# Mutating an antibody Fv against Flowering-promoting factor 1

Target, Flowering-promoting factor 1: MSGVWTFKNGVMRLVENPQGETSSRKKALVHLPSGEVVSSYSMLEEILTGLGWERYYGRDPDLFQFHKRSSIDLISLPGDFSKFNSVHMYDIVIKNPNIFHVRDT

Starting Fv: VH: EVQLVESGGGLVQPGGSLRLSCAASGFTISSYFIHWVRQAPGKGLEWVASIDSSRGNTYYADSVKGRFTISADTSKNTAYLQMNSLRAEDTAVYYCAREGDSSDPLQAGFFDYWGQGTLVTVSS VL: DIQMTQSPSSLSASVGDRVTITCRASQSIFLNLAWYQQKPGKAPKLLIYSALSLQSGVPSRFSGSRSGTDFTLTISSLQPEDFATYYCQQWNGRTNTYTFGQGTKVEIK

Predicted structure:
């Protein structure tokens, strides 16, 4: 399941009911060091890999997921970039302090 | 109660064939990955094969590829391991095991219930 | 192919001892590691799943930990019923393959 995964009390939990975005504005994820909007998963993977994230291959092959060797954090994204929304973007911001920013487009 | 019961083990000559069965009760096998894991006498555990019967996907250890076939009959709630071209090194207790709920990444990949095992002896 | 190096292969300990068993993965596996206990003539029993999580019905003296690719099973105070062989097991989601460590036999001193 794509969405926000958190580790609490020795167990990894999906935060229930990620809100579908009904926005009159689309959101964009900006990579602050380059100033560029993340426009593809290929770009996102390159950035995250440079930050120490590694691809995680879970049971669901349709997900696009990352983990870090030194932590228990899991980034869990929909395989289809067109479904990449603000819930996923804010999760990336929180898990990578001072690297990303979410803005309206 | 969740149970897995293996059957079909026995003595077979090298080059022979044998079919093992794993009868499941207390759960529906189409909702879980089912595995075969073997243990040679006095040795450690070795994963052999897996089936996701809902999608029909199967996976094999390199040591058995091309010789063993895992299958399932969901109407009988039973998994099978067809073993062909058997060799002396295939001698082991064969366990059937269930993987935890595949929809939860924390449960995937771990064997929460095991059968009692069935002994296969390949001897000339 | 992900290799699991489990150590030690055997150990002797007394009731009440703190026992640690280690598995090292040849590459990063996140939390995709479990620990099993096996007594002679019996099927393995799941103790720890997802590296850190205690399976239901397992005594709290068992715990799992992770540092990078190094995983540890700890028995805080060994009990007579804990004499068994212990195995780690990883799962590789890229290939849907599974690998056990070679096992650690825990014997009474």
């Amino acid at each position: 399941m794509s969405g926000v995964w958190t580790f609490k009390n020795g167990v990894m939990r999906l935060v229930e009911n990620p809100q579908g975005e009904t926005s009159s504005r689309k959101k964009a994820l900006v990579h602050l060091p380059s100033g560029e909007v993340v426009s593809s998963y290929s770009m996102l993977e390159e950035i995250l890999t440079g930050l120490g994230w590694e691809r995680y291959y879970g049971r669901d092959p349709d997900l696009f997921q990352f983990h870090k060797r030194s932590s228990i954090d899991l980034i869990s994204l929909p395989g289809d970039f067109s479904k990449f929304n603000s819930v996923h973007m804010y999760d990336i911001v929180i898990k990578n302090p001072n690297i990303f920013h979410v803005r309206d487009t | 109660e969740v149970q897995l019961v293996e059957s079909g083990g026995g003595l077979v000559q090298p080059g022979g064939s044998l079919r093992l069965s794993c009868a499941a009760s207390g759960f529906t096998i189409s909702s879980y990955f089912i595995h075969w894991v073997r243990q040679a006498p006095g040795k450690g555990l070795e994963w052999v094969a897996s089936i996701d019967s809902s999608r029909g996907n199967t996976y094999y250890a390199d040591s058995v590829k091309g010789r063993f076939t895992i299958s399932a009959d969901t109407s009988k709630n039973t998994a099978y391991l067809q073993m062909n071209s058997l060799r002396a090194e295939d001698t082991a207790v064969y366990y059937c095991a269930r993987e935890g709920d595949s929809s939860d990444p924390l449960q995937a990949g771990f064997f929460d219930y095991w059968g009692q095992g069935t002994l296969v002896t390949v001897s000339s | 192919d992900i290799q699991m190096t489990q150590s030690p292969s055997s150990l002797s300990a007394s009731v009440g001892d703190r026992v640690t068993i280690t598995c090292r993965a040849s590459q990063s596996i996140f939390l995709n590691l479990a620990w099993y206990q096996q007594k002679p003539g019996k099927a393995p029993k799941l103790l720890i799943y997802s590296a850190l999580s205690l399976q239901s019905g397992v005594p709290s003296r068992f715990s799992g930990s992770r540092s990078g690719t190094d995983f540890t099973l700890t028995i805080s105070s060994l009990q007579p019923e804990d004499f068994a062989t212990y195995y780690c097991q990883q799962w590789n989601g890229r290939t849907n393959t599974y690998t056990f460590g070679q096992g650690t036999k825990v014997e009474i001193k």

Binder residues carry H: (heavy chain) or L: (light chain), and target residues have no prefix. Numbering is sequential along each chain rather than by an antibody scheme. All structures and binding outcomes here are computed, not measured.

In the starting model, one part of the site is a largely hydrophobic surface of Trp5, Phe7, Met12, Ile72 and Leu74, met by CDR-H3, CDR-L1 and CDR-L2. Another is the loop carrying Tyr56, Tyr57 and Arg59. Arg59 lies against H:Phe33 and L:Trp91 and forms a salt bridge with H:Glu99. Each trial mutates the baseline, meaning the best design so far.

## Trial 1: H:Leu106 and L:Phe30

Phenylalanine in place of H:Leu106, with tyrosine in place of L:Phe30, is predicted to be beneficial. In CDR-H3, the leucine rests on Met12, whereas the larger ring also reaches Trp5 and Leu74. In CDR-L1, tyrosine keeps the packing against Tyr56, His67, Ile72 and Leu74 and adds a hydrogen bond to the Ile72 backbone. Either mutation could explain the gain, and both enter the baseline.

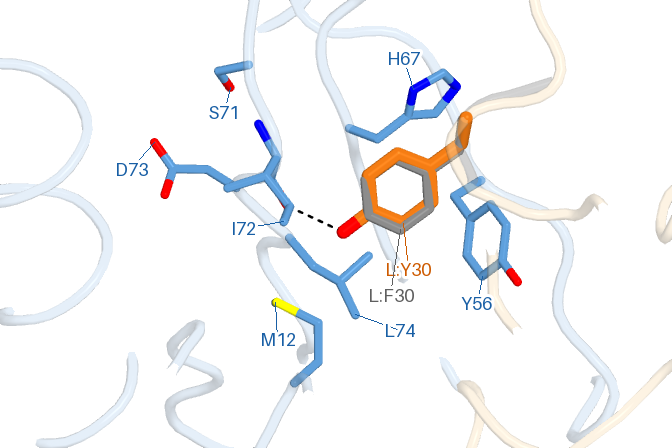
Tyrosine (orange) in place of L:Phe30 (gray), with target residues including Tyr56, His67, Ile72 and Leu74 in blue. Only one of the repeated predictions is pictured each time, with dashes for its possible hydrogen bonds; the text counts only contacts that most of the models share.

## Trial 2: L:Tyr98

With histidine in place of L:Tyr98, predicted binding is stronger. Both side chains hydrogen-bond to Arg59 from CDR-L3, so the local contact does not explain the difference. New CDR-H3 contacts may contribute: H:Ser103 makes a backbone hydrogen bond with Met1, H:Asp104 meets Trp5, and H:Pro105 meets Leu74. The histidine is carried forward.

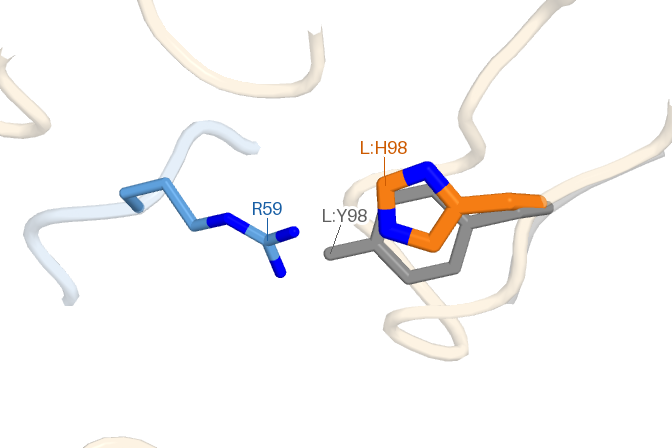
Histidine in place of L:Tyr98, shown with Arg59.

## Trial 3: L:Tyr49

Aspartate in place of L:Tyr49 is predicted to be strongly deleterious. This framework tyrosine only grazes Val11, and aspartate finds no stable partner on the target. H:Ser103 also loses Met1 and H:Pro105 loses Leu74, suggesting that the ring helps position CDR-H3. The baseline stands.

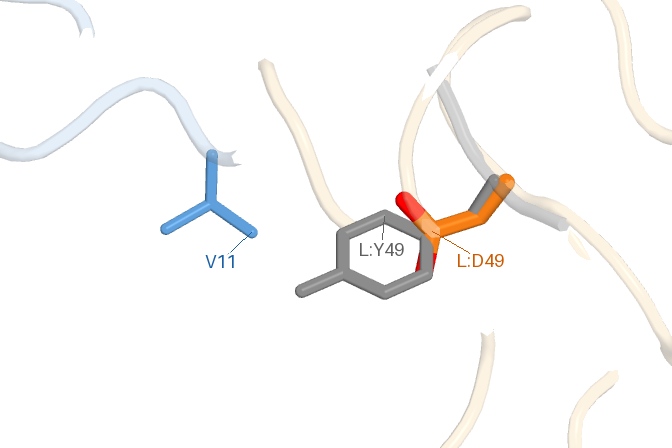
Aspartate in place of L:Tyr49, shown with Val11.

## Trial 4: L:Tyr30

Methionine in place of L:Tyr30 is predicted to diminish binding sharply. It retains His67 but gives up Tyr56, Ile72 and Leu74, along with the backbone hydrogen bond. A flexible chain probably cannot fill this pocket as a flat ring does. Tyrosine stays.

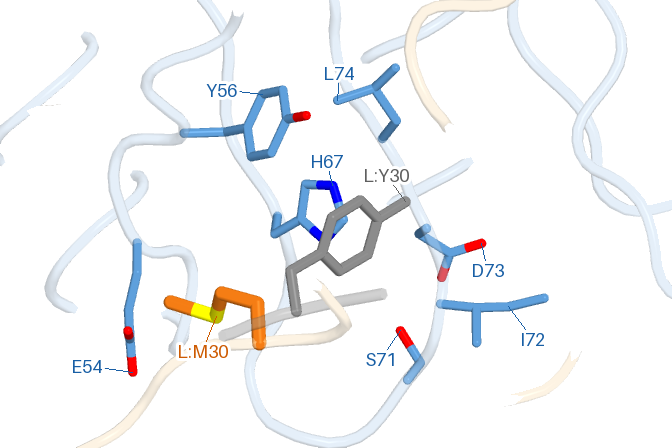
Methionine in place of L:Tyr30, shown with Tyr56, His67, Ile72 and Leu74.

## Trial 5: H:Gly109

The variant with proline in place of H:Gly109 is expected to be a much weaker binder. The CDR-H3 glycine makes only marginal contact with Arg59, and the mutant cannot be placed reliably on the target. Proline may forbid a backbone shape the loop needs, though no contacts are available to confirm this. The mutation is dropped.

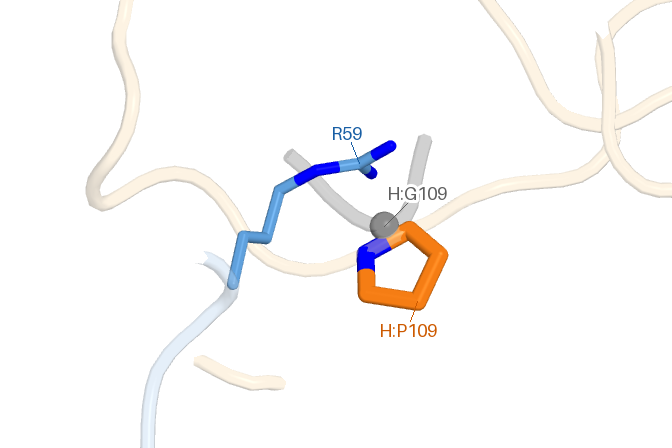
Proline in place of H:Gly109, shown with Arg59.

## Trial 6: H:Arg55 and L:Ser28

Lysine in place of H:Arg55 and valine in place of L:Ser28 together make predicted binding far weaker. In CDR-H2, the arginine's salt bridge to Asp60 disappears, and lysine, despite its like charge, merely brushes Pro61. In CDR-L1, valine lies against Arg69 as serine does, but nearby L:Tyr30 trades Ile72 and Leu74 for Glu54. The two effects cannot be separated, and neither mutation is kept.

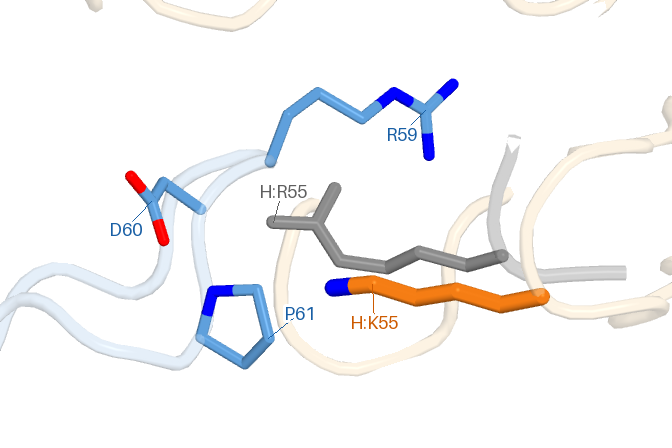
Lysine in place of H:Arg55, shown with Arg59, Asp60 and Pro61.

## Trial 7: H:Ser103

Threonine in place of H:Ser103 is predicted to be neutral. The hydrogen bond between this CDR-H3 residue and Met1 persists. It joins backbone to backbone, which may be why an extra methyl group matters little. The baseline is unchanged.

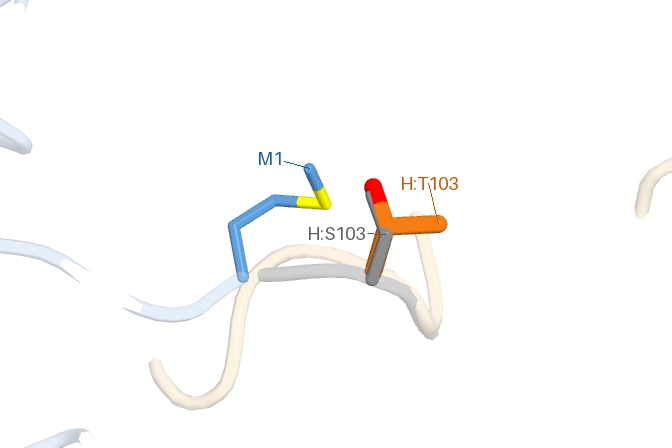
Threonine in place of H:Ser103, shown with Met1.

## Trial 8: L:Tyr30

Phenylalanine in place of L:Tyr30 leaves predicted binding about the same. The hydrogen bond to Ile72 goes, while the ring keeps its packing partners and adds Asp73. The ring thus seems more important than the hydroxyl, which points to H:Phe106 as the likelier source of the gain in trial 1. The baseline retains tyrosine.

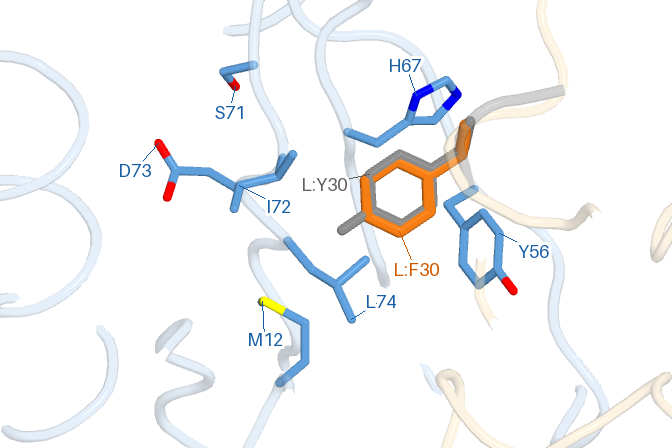
Phenylalanine in place of L:Tyr30, shown with Tyr56, His67, Ile72, Asp73 and Leu74.

## Trial 9: L:Ser53 and L:His98

Methionine in place of L:Ser53, combined with aspartate in place of L:His98, is predicted to be deleterious. CDR-L2 exchanges a hydrogen bond to the Gly10 backbone for packing against Val11. Aspartate, although opposite in charge to Arg59, loses the histidine's hydrogen bond and makes no lasting target contact, perhaps because it is too short. Either loss could be responsible, and both mutations are discarded.

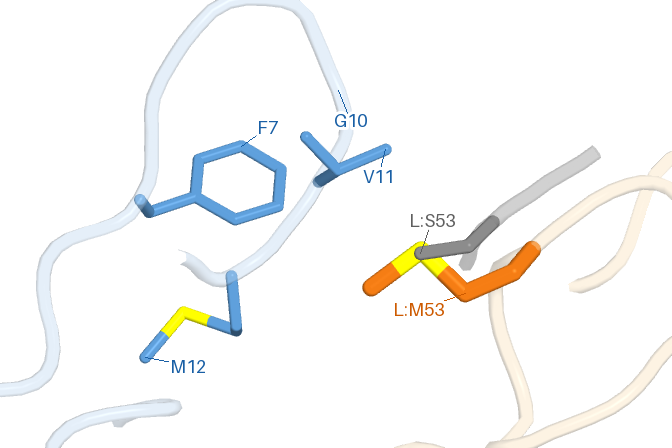
Methionine in place of L:Ser53, shown with Phe7, Gly10, Val11 and Met12.

## Trial 10: L:Leu31

With serine in place of L:Leu31, predicted binding is much weaker. The CDR-L1 leucine sits against Ile72, while the mutant's placement is too uncertain to assign contacts. A small polar side chain plausibly leaves this hydrophobic spot uncovered. Leucine remains.

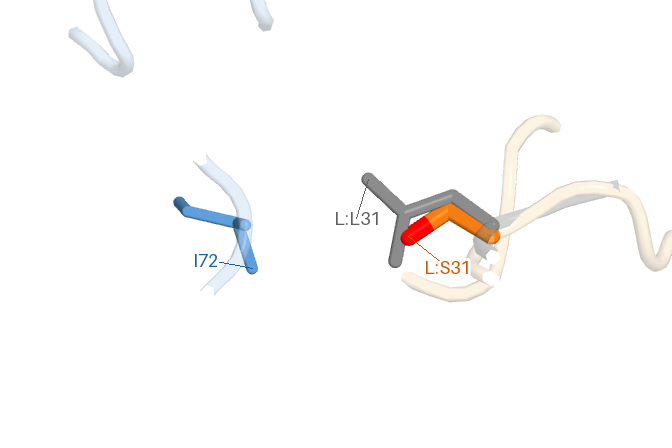
Serine in place of L:Leu31, overlaid on the baseline pose and shown with Ile72.

## Trial 11: H:Phe106

Aspartate in place of H:Phe106 is predicted to diminish binding greatly. The residue abandons Trp5, Met12 and Leu74 for a hydrogen bond to Asn9 and a salt bridge to Arg13. H:Asp104 leaves Trp5 to pair with Lys8, and neighbouring serines lose Arg59 and Met1. The new charge pairs apparently cannot repay the lost hydrophobic burial, and the baseline holds.

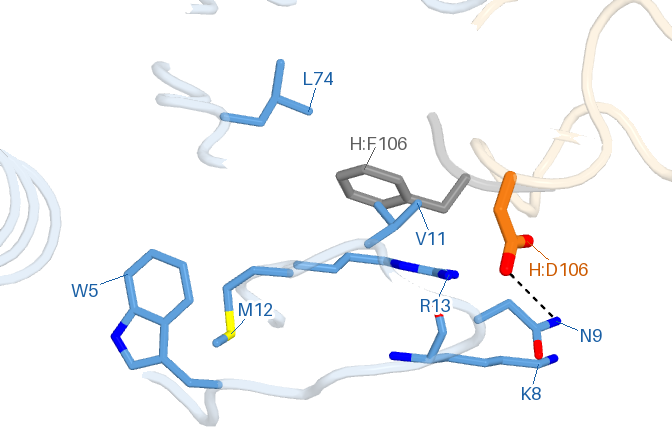
Aspartate in place of H:Phe106, shown with Trp5, Lys8, Asn9, Met12, Arg13 and Leu74.

## Trial 12: L:Leu52

An Fv with glycine in place of L:Leu52 is expected to be a weaker binder. Without a side chain, this CDR-L2 position no longer covers Phe7, and the bond from H:Ser103 to Met1 also goes. Lost nonpolar packing is a likely cause, possibly with added loop flexibility. Leucine is retained.

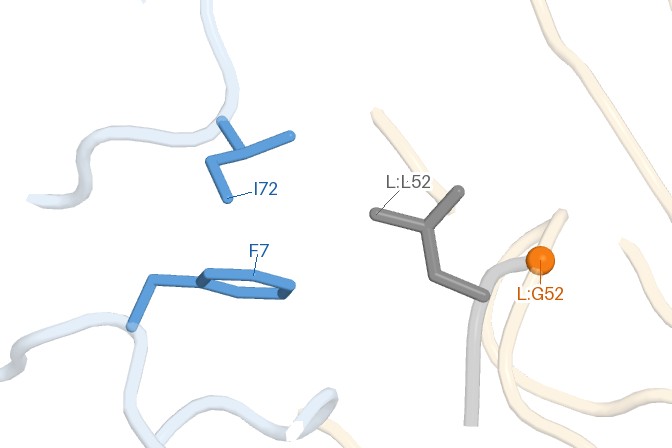
Glycine in place of L:Leu52, shown with Phe7 and Ile72.

## Trial 13: H:Phe106

Tyrosine in place of H:Phe106 is predicted to be deleterious. Both rings contact Trp5, Met12 and Leu74, so the contacts alone do not account for the result. One possibility is the cost of taking a hydroxyl out of water into nonpolar surroundings. Phenylalanine stays.

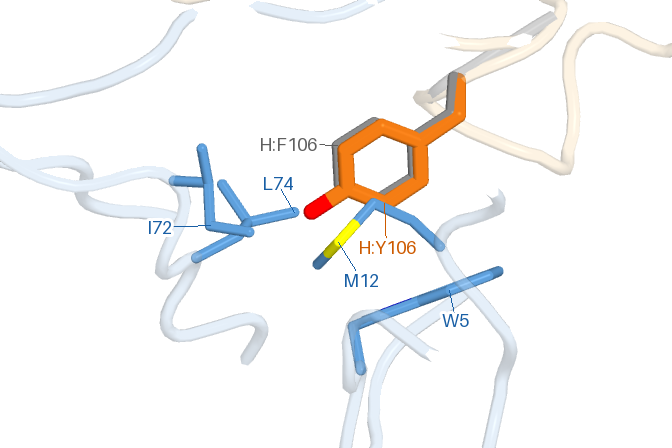
Tyrosine in place of H:Phe106, shown with Trp5, Met12, Ile72 and Leu74.

## Trial 14: H:His35

Tyrosine in place of H:His35 is predicted to boost binding. The CDR-H1 histidine scarcely reaches Arg59, whereas the longer tyrosine hydrogen-bonds to it, a plausible source of the gain. Elsewhere, L:Leu31 picks up Met12 and L:Arg66 bonds to the Lys68 backbone, while H:Ser102, H:Ser103 and H:Asp104 release Arg59, Met1 and Trp5, respectively. The mutation joins the baseline.

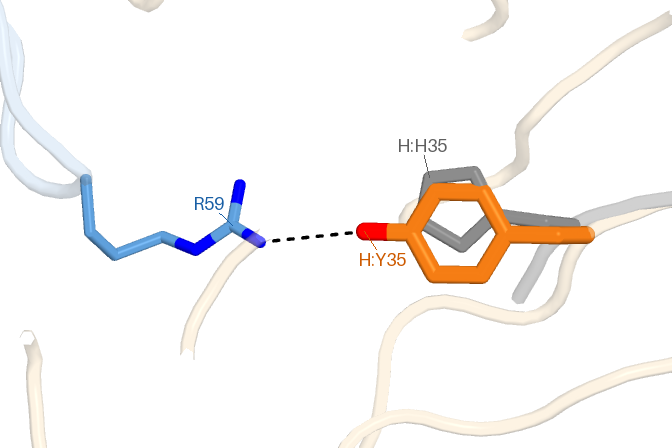
Tyrosine in place of H:His35, shown with Arg59.

## Trial 15: H:Ala108 and L:Tyr30

With proline in place of H:Ala108 and phenylalanine in place of L:Tyr30, predicted binding is far weaker. Proline preserves the CDR-H3 alanine's contact with Arg59, and phenylalanine keeps the ring packing without the Ile72 hydrogen bond. However, H:Tyr35 loses its bond to Arg59, and L:Leu31 loses Met12 and Ile72. Proline is the likelier cause, since the light-chain mutation alone is predicted to be neutral in trial 8, though on an earlier baseline. Neither is adopted.

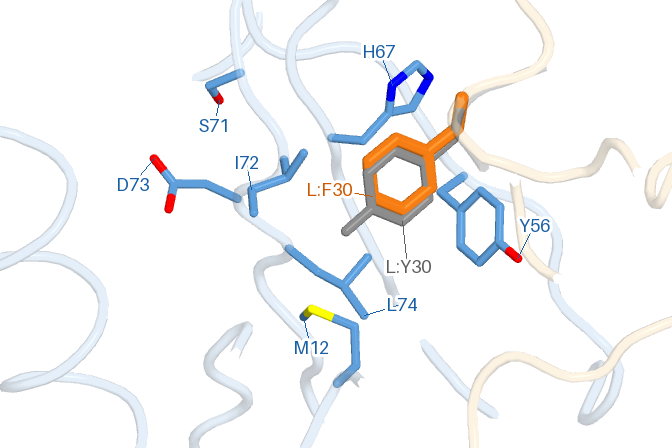
Phenylalanine in place of L:Tyr30, shown with Tyr56, His67, Ile72 and Leu74.

## The resulting design

The best design comes from trial 14 and carries H:Tyr35, H:Phe106, L:Tyr30 and L:His98. Its interface is modelled with confidence, and its predicted binding is far stronger than that of the starting Fv.

Final Fv: VH: EVQLVESGGGLVQPGGSLRLSCAASGFTISSYFIYWVRQAPGKGLEWVASIDSSRGNTYYADSVKGRFTISADTSKNTAYLQMNSLRAEDTAVYYCAREGDSSDPFQAGFFDYWGQGTLVTVSS VL: DIQMTQSPSSLSASVGDRVTITCRASQSIYLNLAWYQQKPGKAPKLLIYSALSLQSGVPSRFSGSRSGTDFTLTISSLQPEDFATYYCQQWNGRTNTHTFGQGTKVEIK

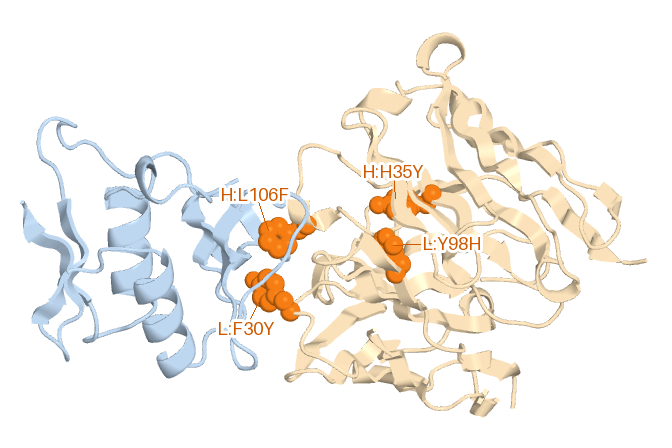
The final complex, with the target in pale blue, the binder in pale orange and side chains that differ from the start as orange spheres.

## What this target wants from a binder

On the hydrophobic surface, the predictions favor phenylalanine at H:106, spanning Trp5, Met12 and Leu74, and either tyrosine or phenylalanine at L:30, against Tyr56, His67, Ile72 and Leu74. Leucines at L:31 and L:52 extend the nonpolar cover over Ile72 and Phe7.

Around Arg59, they favor aromatic packing from H:Phe33 and L:Trp91, the negative charge of H:Glu99 and a tyrosine hydrogen bond from H:35. Histidine is preferred to tyrosine at L:98, for reasons the contacts leave unclear. L:Ser53 and L:Arg66 supply hydrogen bonds to the target backbone.

The predictions disfavor aspartate or even an added hydroxyl at H:106, methionine at L:30, and cutting either leucine down to a small residue. They also argue against proline at H:109, and probably H:108, and against aspartate at L:49, where a residue with little direct contact appears to support the interface.